The binder covers a patch of helices and neighbouring loops on phosphoenolpyruvate–glycerone phosphotransferase from Bacillota. Methionines on this surface are flanked by acidic side chains, while the loops present threonines and an arginine.

Target sequence: MVSILLVSHSTKIAEGTLELIKQMTQEKVRIEIAAGTTDGRLGTNACLIEEKIKEMWTEDGVLIFVDLGSAVMSAQMALEDLEEGVKNKVFIVDAPFIEGALIAAVEASIGKNIYEVKNAAEEAKNMNKI

Starting antibody Fv: VH: EVQLLESGGRLVQPGGSLTLSCAASGFTPDLSFMSWLRQAPGKGLEWVSGIDGKGNGKYYAASVKGRFTISRDNSKNTLYLQMNSLTADDTAVYYCAKLVLDPETGYLEIYWGQGTLVTVSS VL: DIQMTQSPSTLSASVGDRVNITCRASQSILKHVAWYQQKPGKAPKFLMYKGKPSKTGVPSRFSGSGSGTEFTLTISSLQPDDFATYYCQHLVEAPRTFGQGTKVEIK

Predicted structure:
């Protein structure tokens, strides 16, 4: 089953997003958080992201969702430190943080593969709320 | 081919204000992280501030937080540092830097400008 | 904040010597360290990140090693062009702090 990593500057944002998704997927999908700095400030930490990926990784792969632009850089730096066999099953998804992660969790919970889940989540960037 | 060029450094009095600019040229359009760094005369390098590619995430060293504001204008490929409430401790050469990830190799390349001198003296 | 501590502060060496400059992080930064060379009156020059040299060209005598909290920049056979000040920097989280520098001087 595809797993999800929420990367955010704020632990509160990441935890709230996780709470919403758990309601929708009955906790079937593994979702982890990498948020904040070492001393609890707002920010992202490349080491925390890298460690979470290594801890949670399986052959089904990991999809990463990010809140802000420097979260992308932190996630990219973490990815570049991974072994080739691991790295090719880990993707940073170009999608809105909440909507993308929710769609990904739903698709993962019904057994879609990483490419199907990634493509579904990316569609959220083109959807209007109005 | 690629170049970062800082400008705006000059002599200012304590309590004064100053805006630094850094023009980026020769880069393909990108959303790379950019930073300001400084070096006081005869001293080491100090990280001052950073900004994400879209200009939304802004970060400051404790020594400048609340006094300095980082910004960028991506349509002009230009980075800015607004410095207020300057003190003698802010006297330094200010450098801009751009952190670029190579998508093919995964190498991180870090480009530096040549610096602009800010002197805070009464 | 993560602190970077370099040693030694000053190093006297002769052309042909093997030079080791160390950098210690206050907590694990895995391999996320950058090294810079700076000559008097010049901007710093990026040497390498995670032991991978800059694409702009770095002599093969320069190498970076270490992980966790201890990192080393090695110059295998010092050349006249290598007399400069060297800095390490962590790239893990803001603020991305520097070590205080190591000046390599002619003995």
């Amino acid at each position: 089953m595809v797993s999800i990593l929420l990367v955010s500057h704020s632990t509160k944002i990441a935890e709230g997003t996780l709470e919403l998704i758990k309601q929708m997927t009955q906790e079937k999908v593994r979702i982890e958080i990498a948020a904040g700095t070492t001393d609890g400030r707002l920010g992202t930490n490349a080491c925390l992201i890298e460690e979470k990926i290594k801890e949670m990784w399986t052959e089904d792969g990991v999809l990463i969702f990010v809140d802000l632009g420097s979260a992308v850089m932190s996630a990219q730096m973490a990815l570049e430190d991974l072994e080739e066999g691991v790295k090719n099953k880990v993707f940073i998804v170009d999608a809105p943080f909440i909507e993308g992660a929710l769609i990904a969790a739903v698709e993962a919970s019904i057994g879609k593969n990483i490419y199907e889940v990634k493509n579904a989540a990316e569609e959220a960037k083109n959807m209007n709320k109005i | 081919e690629v170049q970062l060029l800082e400008s705006g450094g000059r002599l200012v009095q304590p309590g004064g204000s100053l805006t630094l600019s850094c023009a980026a040229s020769g880069f393909t359009p990108d959303l790379s992280f950019m930073s300001w760094l400084r070096q006081a005369p005869g001293k080491g390098l100090e990280w001052v501030s950073g900004i994400d590619g879209k200009g939304n995430g802004k970060y400051y060293a404790a020594s400048v937080k609340g006094r300095f504001t980082i910004s960028r204008d991506n349509s002009k490929n230009t980075l800015y540092l607004q410095m207020n409430s300057l003190t003698a401790d802010d006297t330094a050469v200010y450098y801009c830097a751009k952190l670029v990830l190579d998508p093919e190799t995964g190498y991180l390349e870090i480009y530096w400008g040549q610096g602009t001198l800010v002197t805070v003296s009464s | 904040d993560i602190q970077m501590t370099q040693s030694p502060s000053t190093l006297s060496a002769s052309v042909g010597d093997r030079v080791n400059i160390t950098c210690r992080a206050s907590q694990s930064i895995l391999k996320h360290v950058a090294w810079y060379q700076q000559k008097p009156g010049k901007a710093p020059k990026f040497l390498m990140y995670k032991g991978k040299p800059s694409k702009t060209g770095v002599p093969s005598r320069f190498s970076g090693s270490g992980s966790g909290t201890e990192f080393t920049l090695t110059i295998s056979s010092l050349q006249p062009d290598d007399f400069a000040t060297y800095y390490c920097q962590h790239l893990v989280e803001a603020p991305r702090t520097f070590g205080q520098g190591t000046k390599v001087e002619i003995k």

All structures and binding outcomes here come from computation, not experiment. Each chain is numbered sequentially, without an antibody numbering scheme. Binder residues are marked heavy or light, and unmarked residues belong to the target.

## Round 1

If heavy Y59G and light L30F, L91F and E93Y were made, would predicted binding suffer? Yes, severely, and the starting design remains the running best.

Originally, heavy Tyr59 hydrogen-bonds to His9 and Ser70, light Leu30 rests against Cys47 and Glu50, light Leu91 meets Met77, and light Glu93 pairs with Arg41. The variant cannot be placed reliably. Lost polar contacts and added aromatic bulk are both plausible causes.

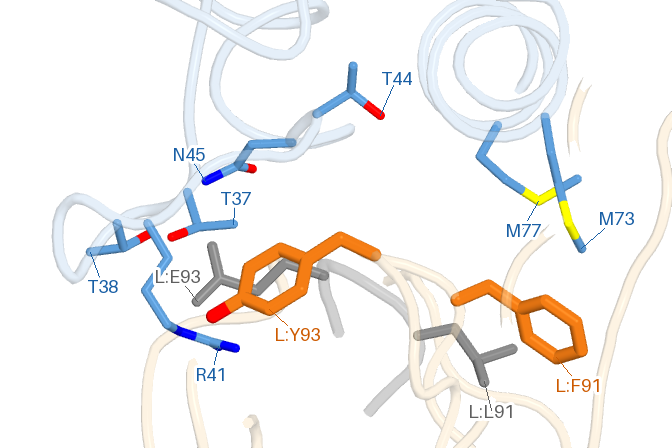
Light E93Y and L91F near Thr38, Arg41 and Met77, with old side chains gray, new ones orange and target residues blue. Throughout, dashed lines are the polar contacts of just the one model drawn; only those that persist from model to model count as bonds in the text.

## Round 2

Is the variant with light K31R and H32Y predicted to be the better binder? Yes, and it becomes the running best.

In CDR-L1, light Lys31 only grazes Asp81, whereas arginine forms a salt bridge with it. Light Tyr32 keeps histidine's packing on Ala46 and Met77 and its hydrogen bond to Glu50, and adds Cys47. Longer reach probably helps at both positions, though their shares cannot be separated.

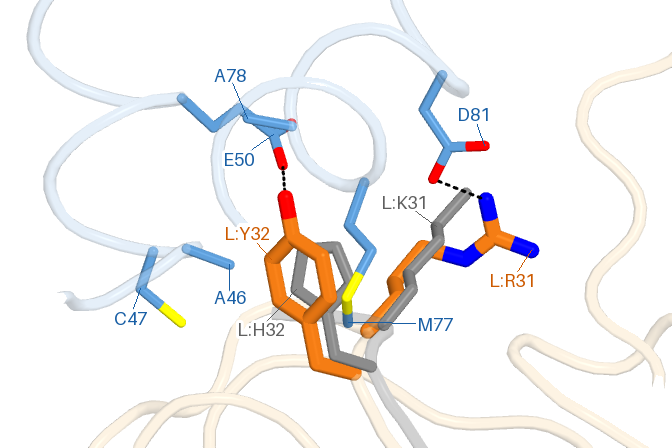
Light H32Y and K31R beside Cys47, Glu50, Met77 and Asp81.

## Round 3

Are light R31K, Y32H, V92S and R96L likely to reinforce the modelled interaction? No, they greatly undermine it and are dropped.

The reversions surrender light Arg31's salt bridge to Asp81 and light Tyr32's packing on Met77. In CDR-L3, light Ser92 trades valine's packing on Asn45 and Cys47 for a hydrogen bond to Asn45, and light Leu96 loses arginine's faint touch on Met73. These losses may add up.

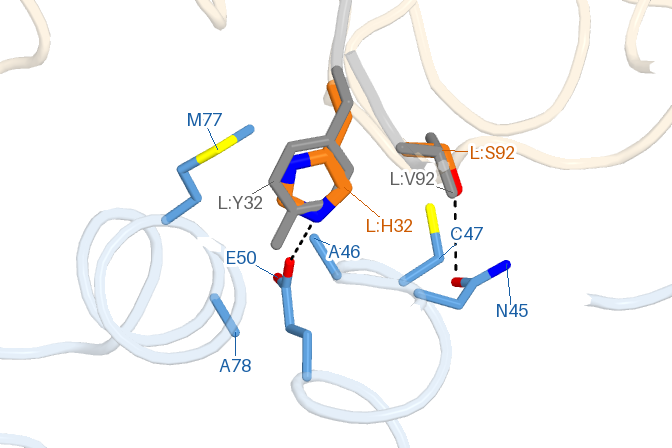
Light Y32H and V92S near Asn45, Ala46, Cys47 and Glu50.

## Round 4

Is predicted complex formation favoured or disfavoured by light Y32L and E93R? Strongly disfavoured, so neither is kept.

No trustworthy pose emerges. Leucine cannot reproduce light Tyr32's hydrogen bond to Glu50, and arginine would put a positive charge where light Glu93 pairs with Arg41. Either could be costly.

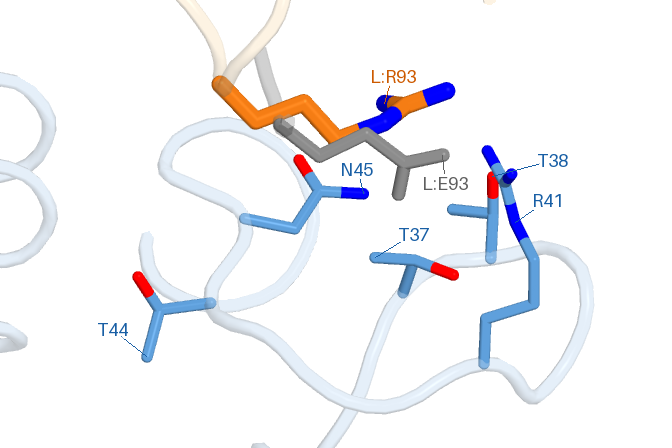
Light E93R near Thr38, Arg41 and Asn45.

## Round 5

Would predicted binding suffer with heavy L101I and Y107A and light L30V and A94L? No, it holds about steady, and the running best stays.

In CDR-H3, heavy Ile101 adds Met73 and Met77 to leucine's contact with Gln76, while heavy position 107 skims Glu80 either way. Light Val30 keeps Cys47 but loses Glu50, and light position 94 retains its backbone hydrogen bond to Arg41. Small gains and losses may cancel.

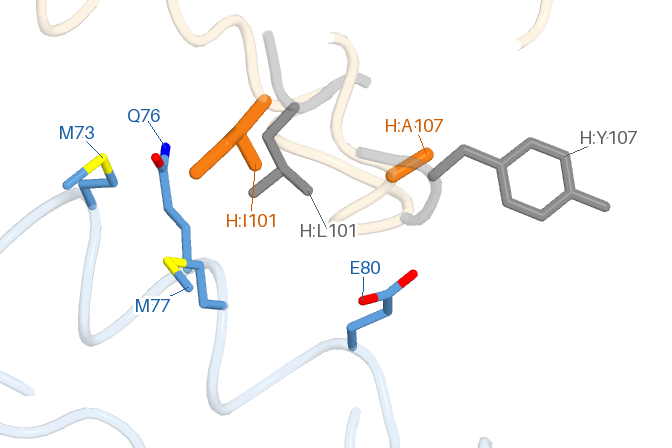
Heavy L101I and Y107A near Met73, Gln76, Met77 and Glu80.

## Round 6

Do light L30Q and Y49E make a better predicted binder? No, a worse one, and both are discarded.

Light Gln30 gains hydrogen bonds to Glu51 and the Cys47 backbone but gives up packing on Glu50. In the framework, light Tyr49 lies against Met77; glutamate loses that contact and sits near Glu80. Repulsion and lost packing probably outweigh the new bonds.

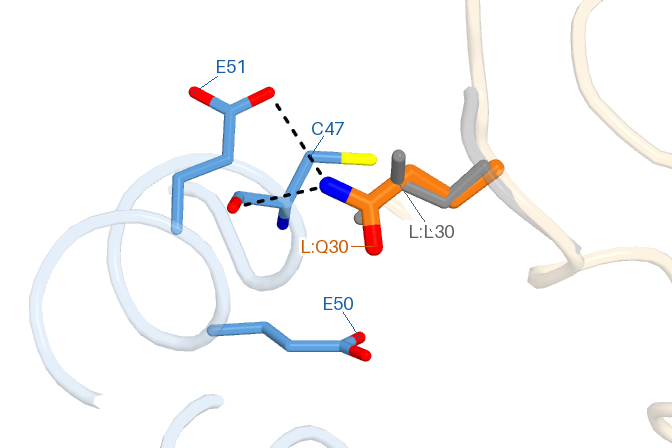
Light L30Q beside Cys47, Glu50 and Glu51.

## Round 7

Is the interaction likely to be reinforced by light I29V and E93Y? No, it is predicted to weaken, leaving the running best unchanged.

Light position 29 brushes Cys47 before and after. Light Tyr93 still hydrogen-bonds to Thr38, but lacks glutamate's salt bridge to Arg41 and hydrogen bonds to Asn45 and the Thr38 backbone. That thinner network is the likelier cause, even though a nearby like charge with Asp39 is relieved.

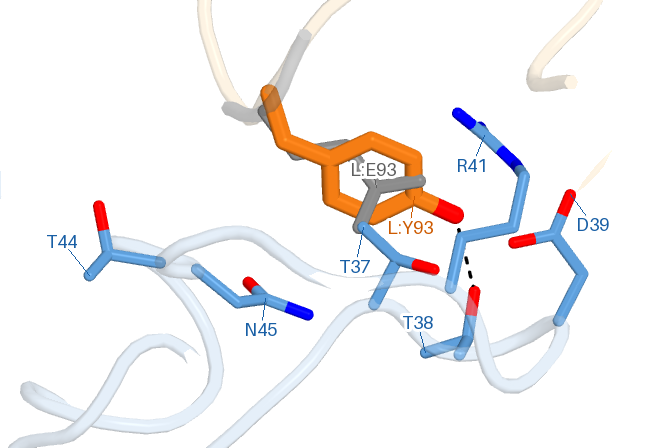
Light E93Y among Thr38, Asp39, Arg41 and Asn45.

## Round 8

Do heavy Y59R and light E93M favour or disfavour the modelled complex? They disfavour it and are not retained.

In CDR-H2, heavy Arg59 turns to Leu42, abandoning tyrosine's hydrogen bonds to His9 and Ser70. Light Met93 preserves packing on Thr37, Thr38 and Asn45 but none of glutamate's polar bonds. Filling the space seems insufficient without the matching chemistry.

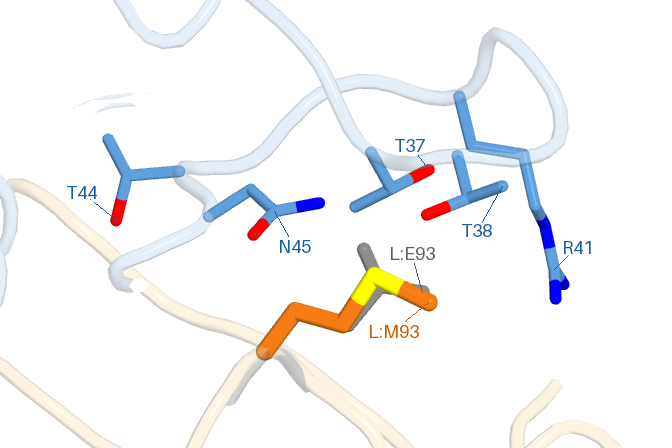
Light E93M near Thr37, Thr38, Arg41 and Asn45.

## Round 9

If heavy D30G, G57S and P103T and light A94Y were made, would predicted binding suffer? No, it improves, and this variant becomes the running best.

Heavy Thr103 packs against Gln76, which proline did not, and heavy Ser57 newly grazes Leu68, Gly69 and Ser70. Heavy position 30 stays out of contact, and light Tyr94 keeps the backbone bond to Arg41. Meanwhile, unchanged heavy Leu31 in CDR-H1 settles onto Val72, Met73 and Gln76. The neighbouring glycine may allow this, but no substitution is tested alone.

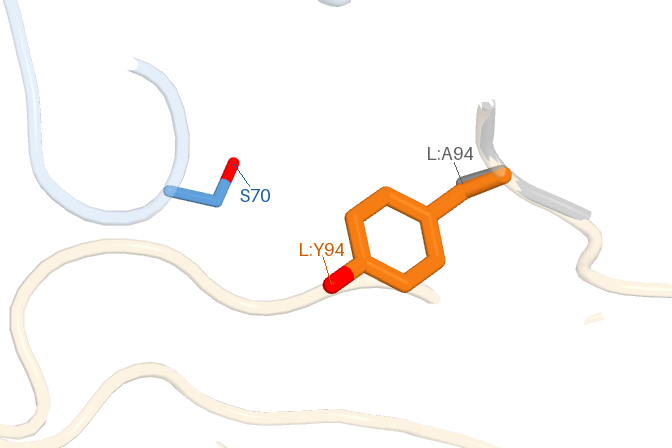
Light A94Y with Ser70.

## Round 10

Is the variant with light V33I and Y94P predicted to bind better? No, worse, so it is set aside.

Light position 33 makes no lasting target contact in either form, and light Pro94 maintains the backbone bond to Arg41. The direct contacts explain little. Heavy Leu31 leaves its patch, however, suggesting a shift in how the binder sits.

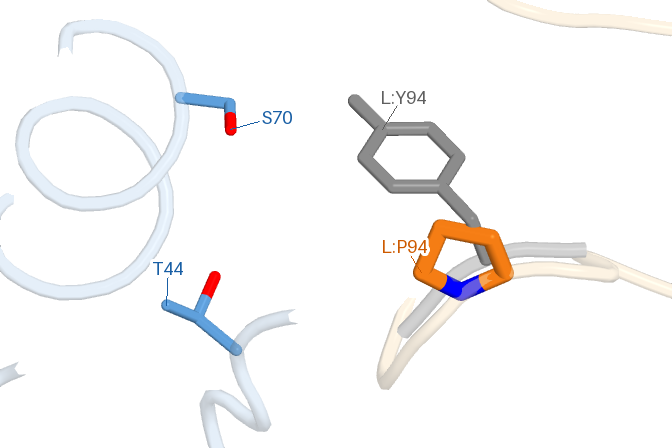
Light Y94P near Thr44 and Ser70.

## Round 11

Are light I29E and Y49S likely to strengthen the modelled interaction? No, they weaken it sharply, and the running best stands.

Light Ile29 only skims Cys47; glutamate also approaches acidic Glu51 and may disturb the loop that isoleucine normally anchors. Light Ser49 loses tyrosine's contact with Met77, presumably being too short.

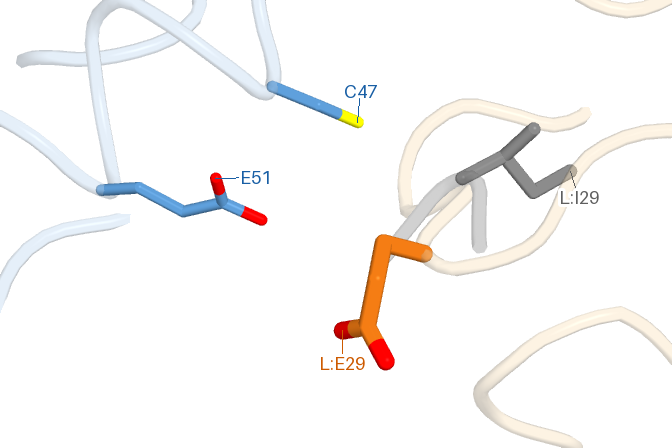
Light I29E near Cys47 and Glu51.

## Round 12

Is predicted complex formation favoured or disfavoured by heavy G53Q and E104V? Neither; it is about the same, and they are not adopted.

These CDR-H2 and CDR-H3 positions have no persistent contact with the target before or after, which probably explains their tolerance.

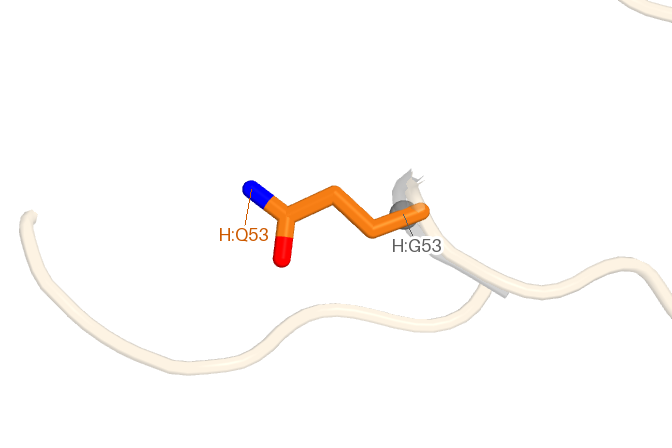
Heavy G53Q, with no target residue close enough to draw.

## Round 13

Would heavy Y59F and light L91W hurt predicted binding? Yes, greatly, and both are rejected.

Heavy Phe59 still packs on His9 and Ser70 but, lacking the hydroxyl, cannot hydrogen-bond to them. Light Trp91 meets Met77 as leucine did, while heavy Leu31 disengages. The missing hydroxyl, the bulkier ring or both could be responsible.

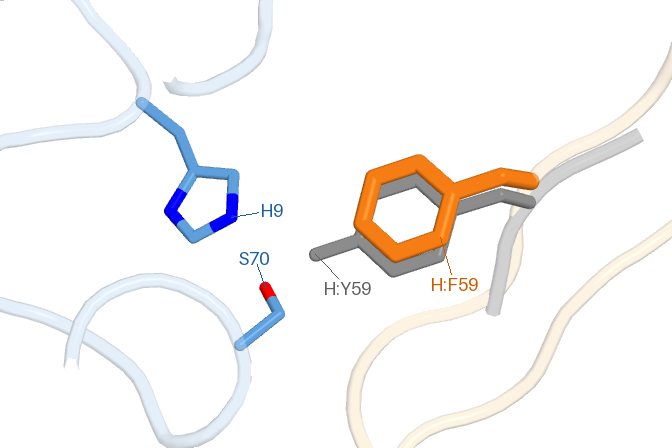
Heavy Y59F beside His9 and Ser70.

## Round 14

Do light L30D and R96N give the better predicted binder? No, a far worse one, which is not carried forward.

Light Asp30 replaces leucine's packing on Cys47 and Glu50 with a negative charge near Glu50 and Asp81, a likely source of repulsion. Light Asn96 loses arginine's slight contact with Met73 and Met77, and heavy Leu31 again comes away.

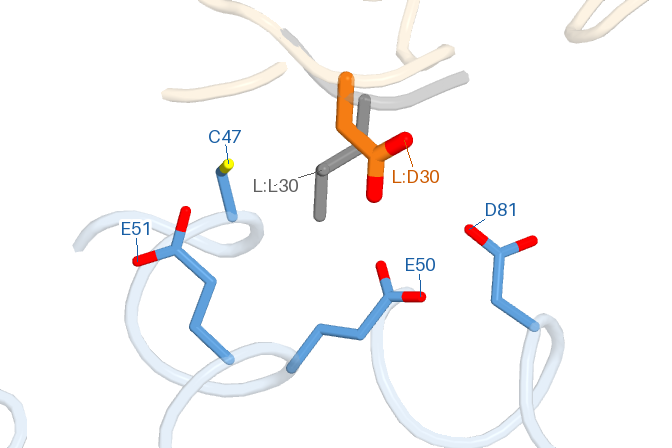
Light L30D near Cys47, Glu50, Glu51 and Asp81.

## Round 15

Is the interaction likely to be reinforced by heavy L31A and light R31I? No, it is predicted to weaken greatly, so the running best is retained.

Heavy Ala31 no longer reaches Val72, Met73 or Gln76. Light Ile31 touches Asp81 but cannot form arginine's salt bridge. Each removes a contact that arrived with an earlier improvement, so both may contribute.

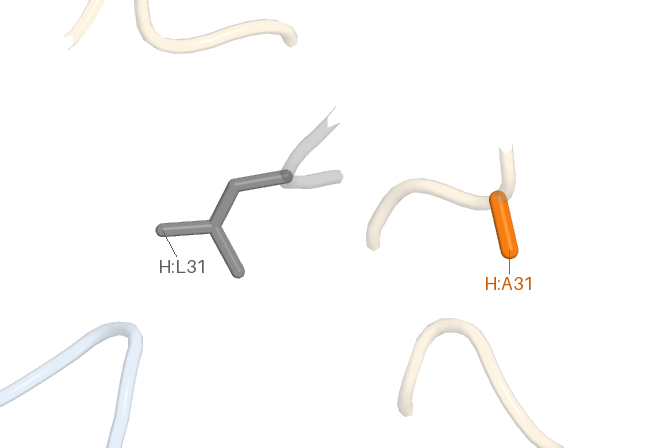
Heavy L31A, with the old binder laid onto the new pose and no target residue close enough to draw.

## Round 16

Do heavy L31F, S32N and G106D and light Y94R favour or disfavour the predicted complex? They disfavour it, and none is kept.

Heavy Phe31 holds Val72 and Met73 but loses Gln76, while heavy position 32 still only brushes Met73. Heavy Asp106 gains a salt bridge to Lys87, yet presses against acidic Glu80, which glycine merely grazed. Light Arg94 preserves the backbone bond to Arg41 but brings positive charge to that region. Poorer fit or mismatched charge may outweigh the new bridge.

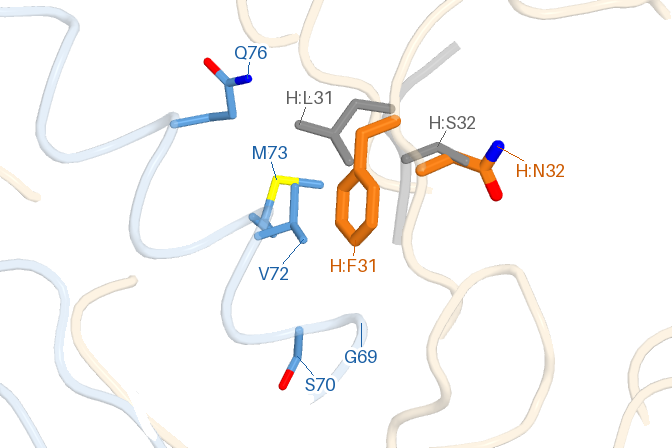
Heavy L31F and S32N near Val72, Met73 and Gln76.

## Round 17

If heavy T103R and light K50H were made, would predicted binding suffer? No, it stays about level, and the running best is not replaced.

Heavy Arg103 adds a hydrogen bond to threonine's packing on Gln76. In CDR-L2, light His50 loses lysine's salt bridge to Asp81, though light Arg31 and Tyr32 engage that residue more closely. The changes may offset each other.

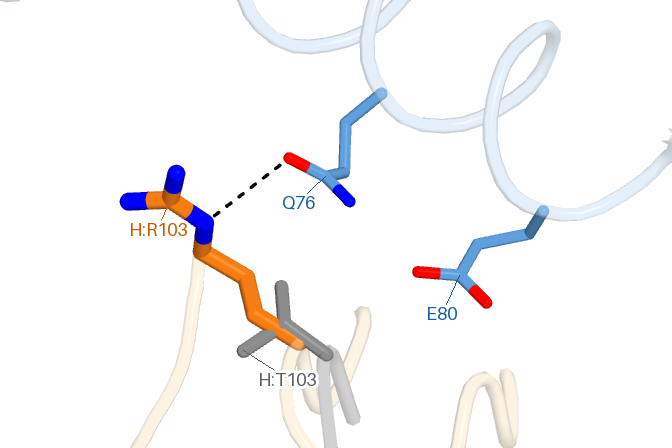
Heavy T103R near Gln76 and Glu80.

## What the target wants

The best design overall comes from round 9. It carries light K31R, H32Y and A94Y with heavy D30G, G57S and P103T, and is predicted to bind far better than the start, with a confidently modelled interface.

Final sequence: VH: EVQLLESGGRLVQPGGSLTLSCAASGFTPGLSFMSWLRQAPGKGLEWVSGIDGKGNSKYYAASVKGRFTISRDNSKNTLYLQMNSLTADDTAVYYCAKLVLDTETGYLEIYWGQGTLVTVSS VL: DIQMTQSPSTLSASVGDRVNITCRASQSILRYVAWYQQKPGKAPKFLMYKGKPSKTGVPSRFSGSGSGTEFTLTISSLQPDDFATYYCQHLVEYPRTFGQGTKVEIK

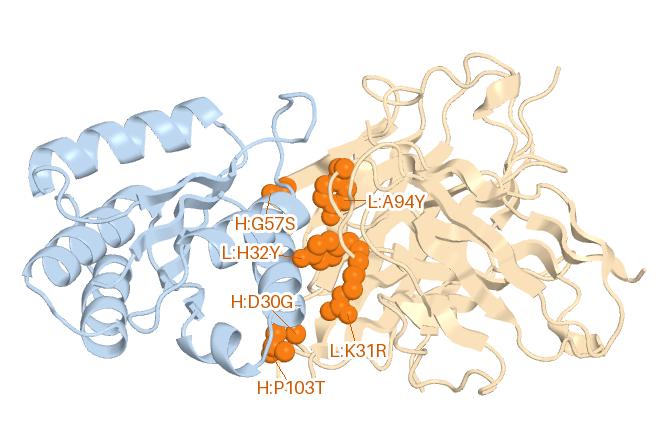
The whole final complex, with the target pale blue, the binder pale orange and side chains that differ from the start as orange spheres.

Because substitutions came in groups, preferences at single positions are inferences. Along the acidic helices, the predictions favour light Arg31 facing Asp81, light Tyr32 bridging Glu50 and Met77, and a modest hydrophobic side chain, leucine or perhaps valine, at light position 30. Light Lys50 also pairs with Asp81 but appears more replaceable.

Around the methionines, they favour nonpolar packing from heavy Leu31 and Leu101 and light Tyr49 and Leu91, with light Val92 against nearby Cys47. The loops call for precise polar partners: light Glu93 for Thr38, Arg41 and Asn45, and heavy Tyr59 for His9 and Ser70. Every variant replacing either one is predicted to bind worse.

The predictions argue against acidic side chains at light positions 29, 30 and 49, large aromatics at light position 91, and trimming heavy Leu31 or light Tyr49. Above all, they favour keeping the polar anchors intact while pairing positive charge with Asp81 and covering the methionines snugly.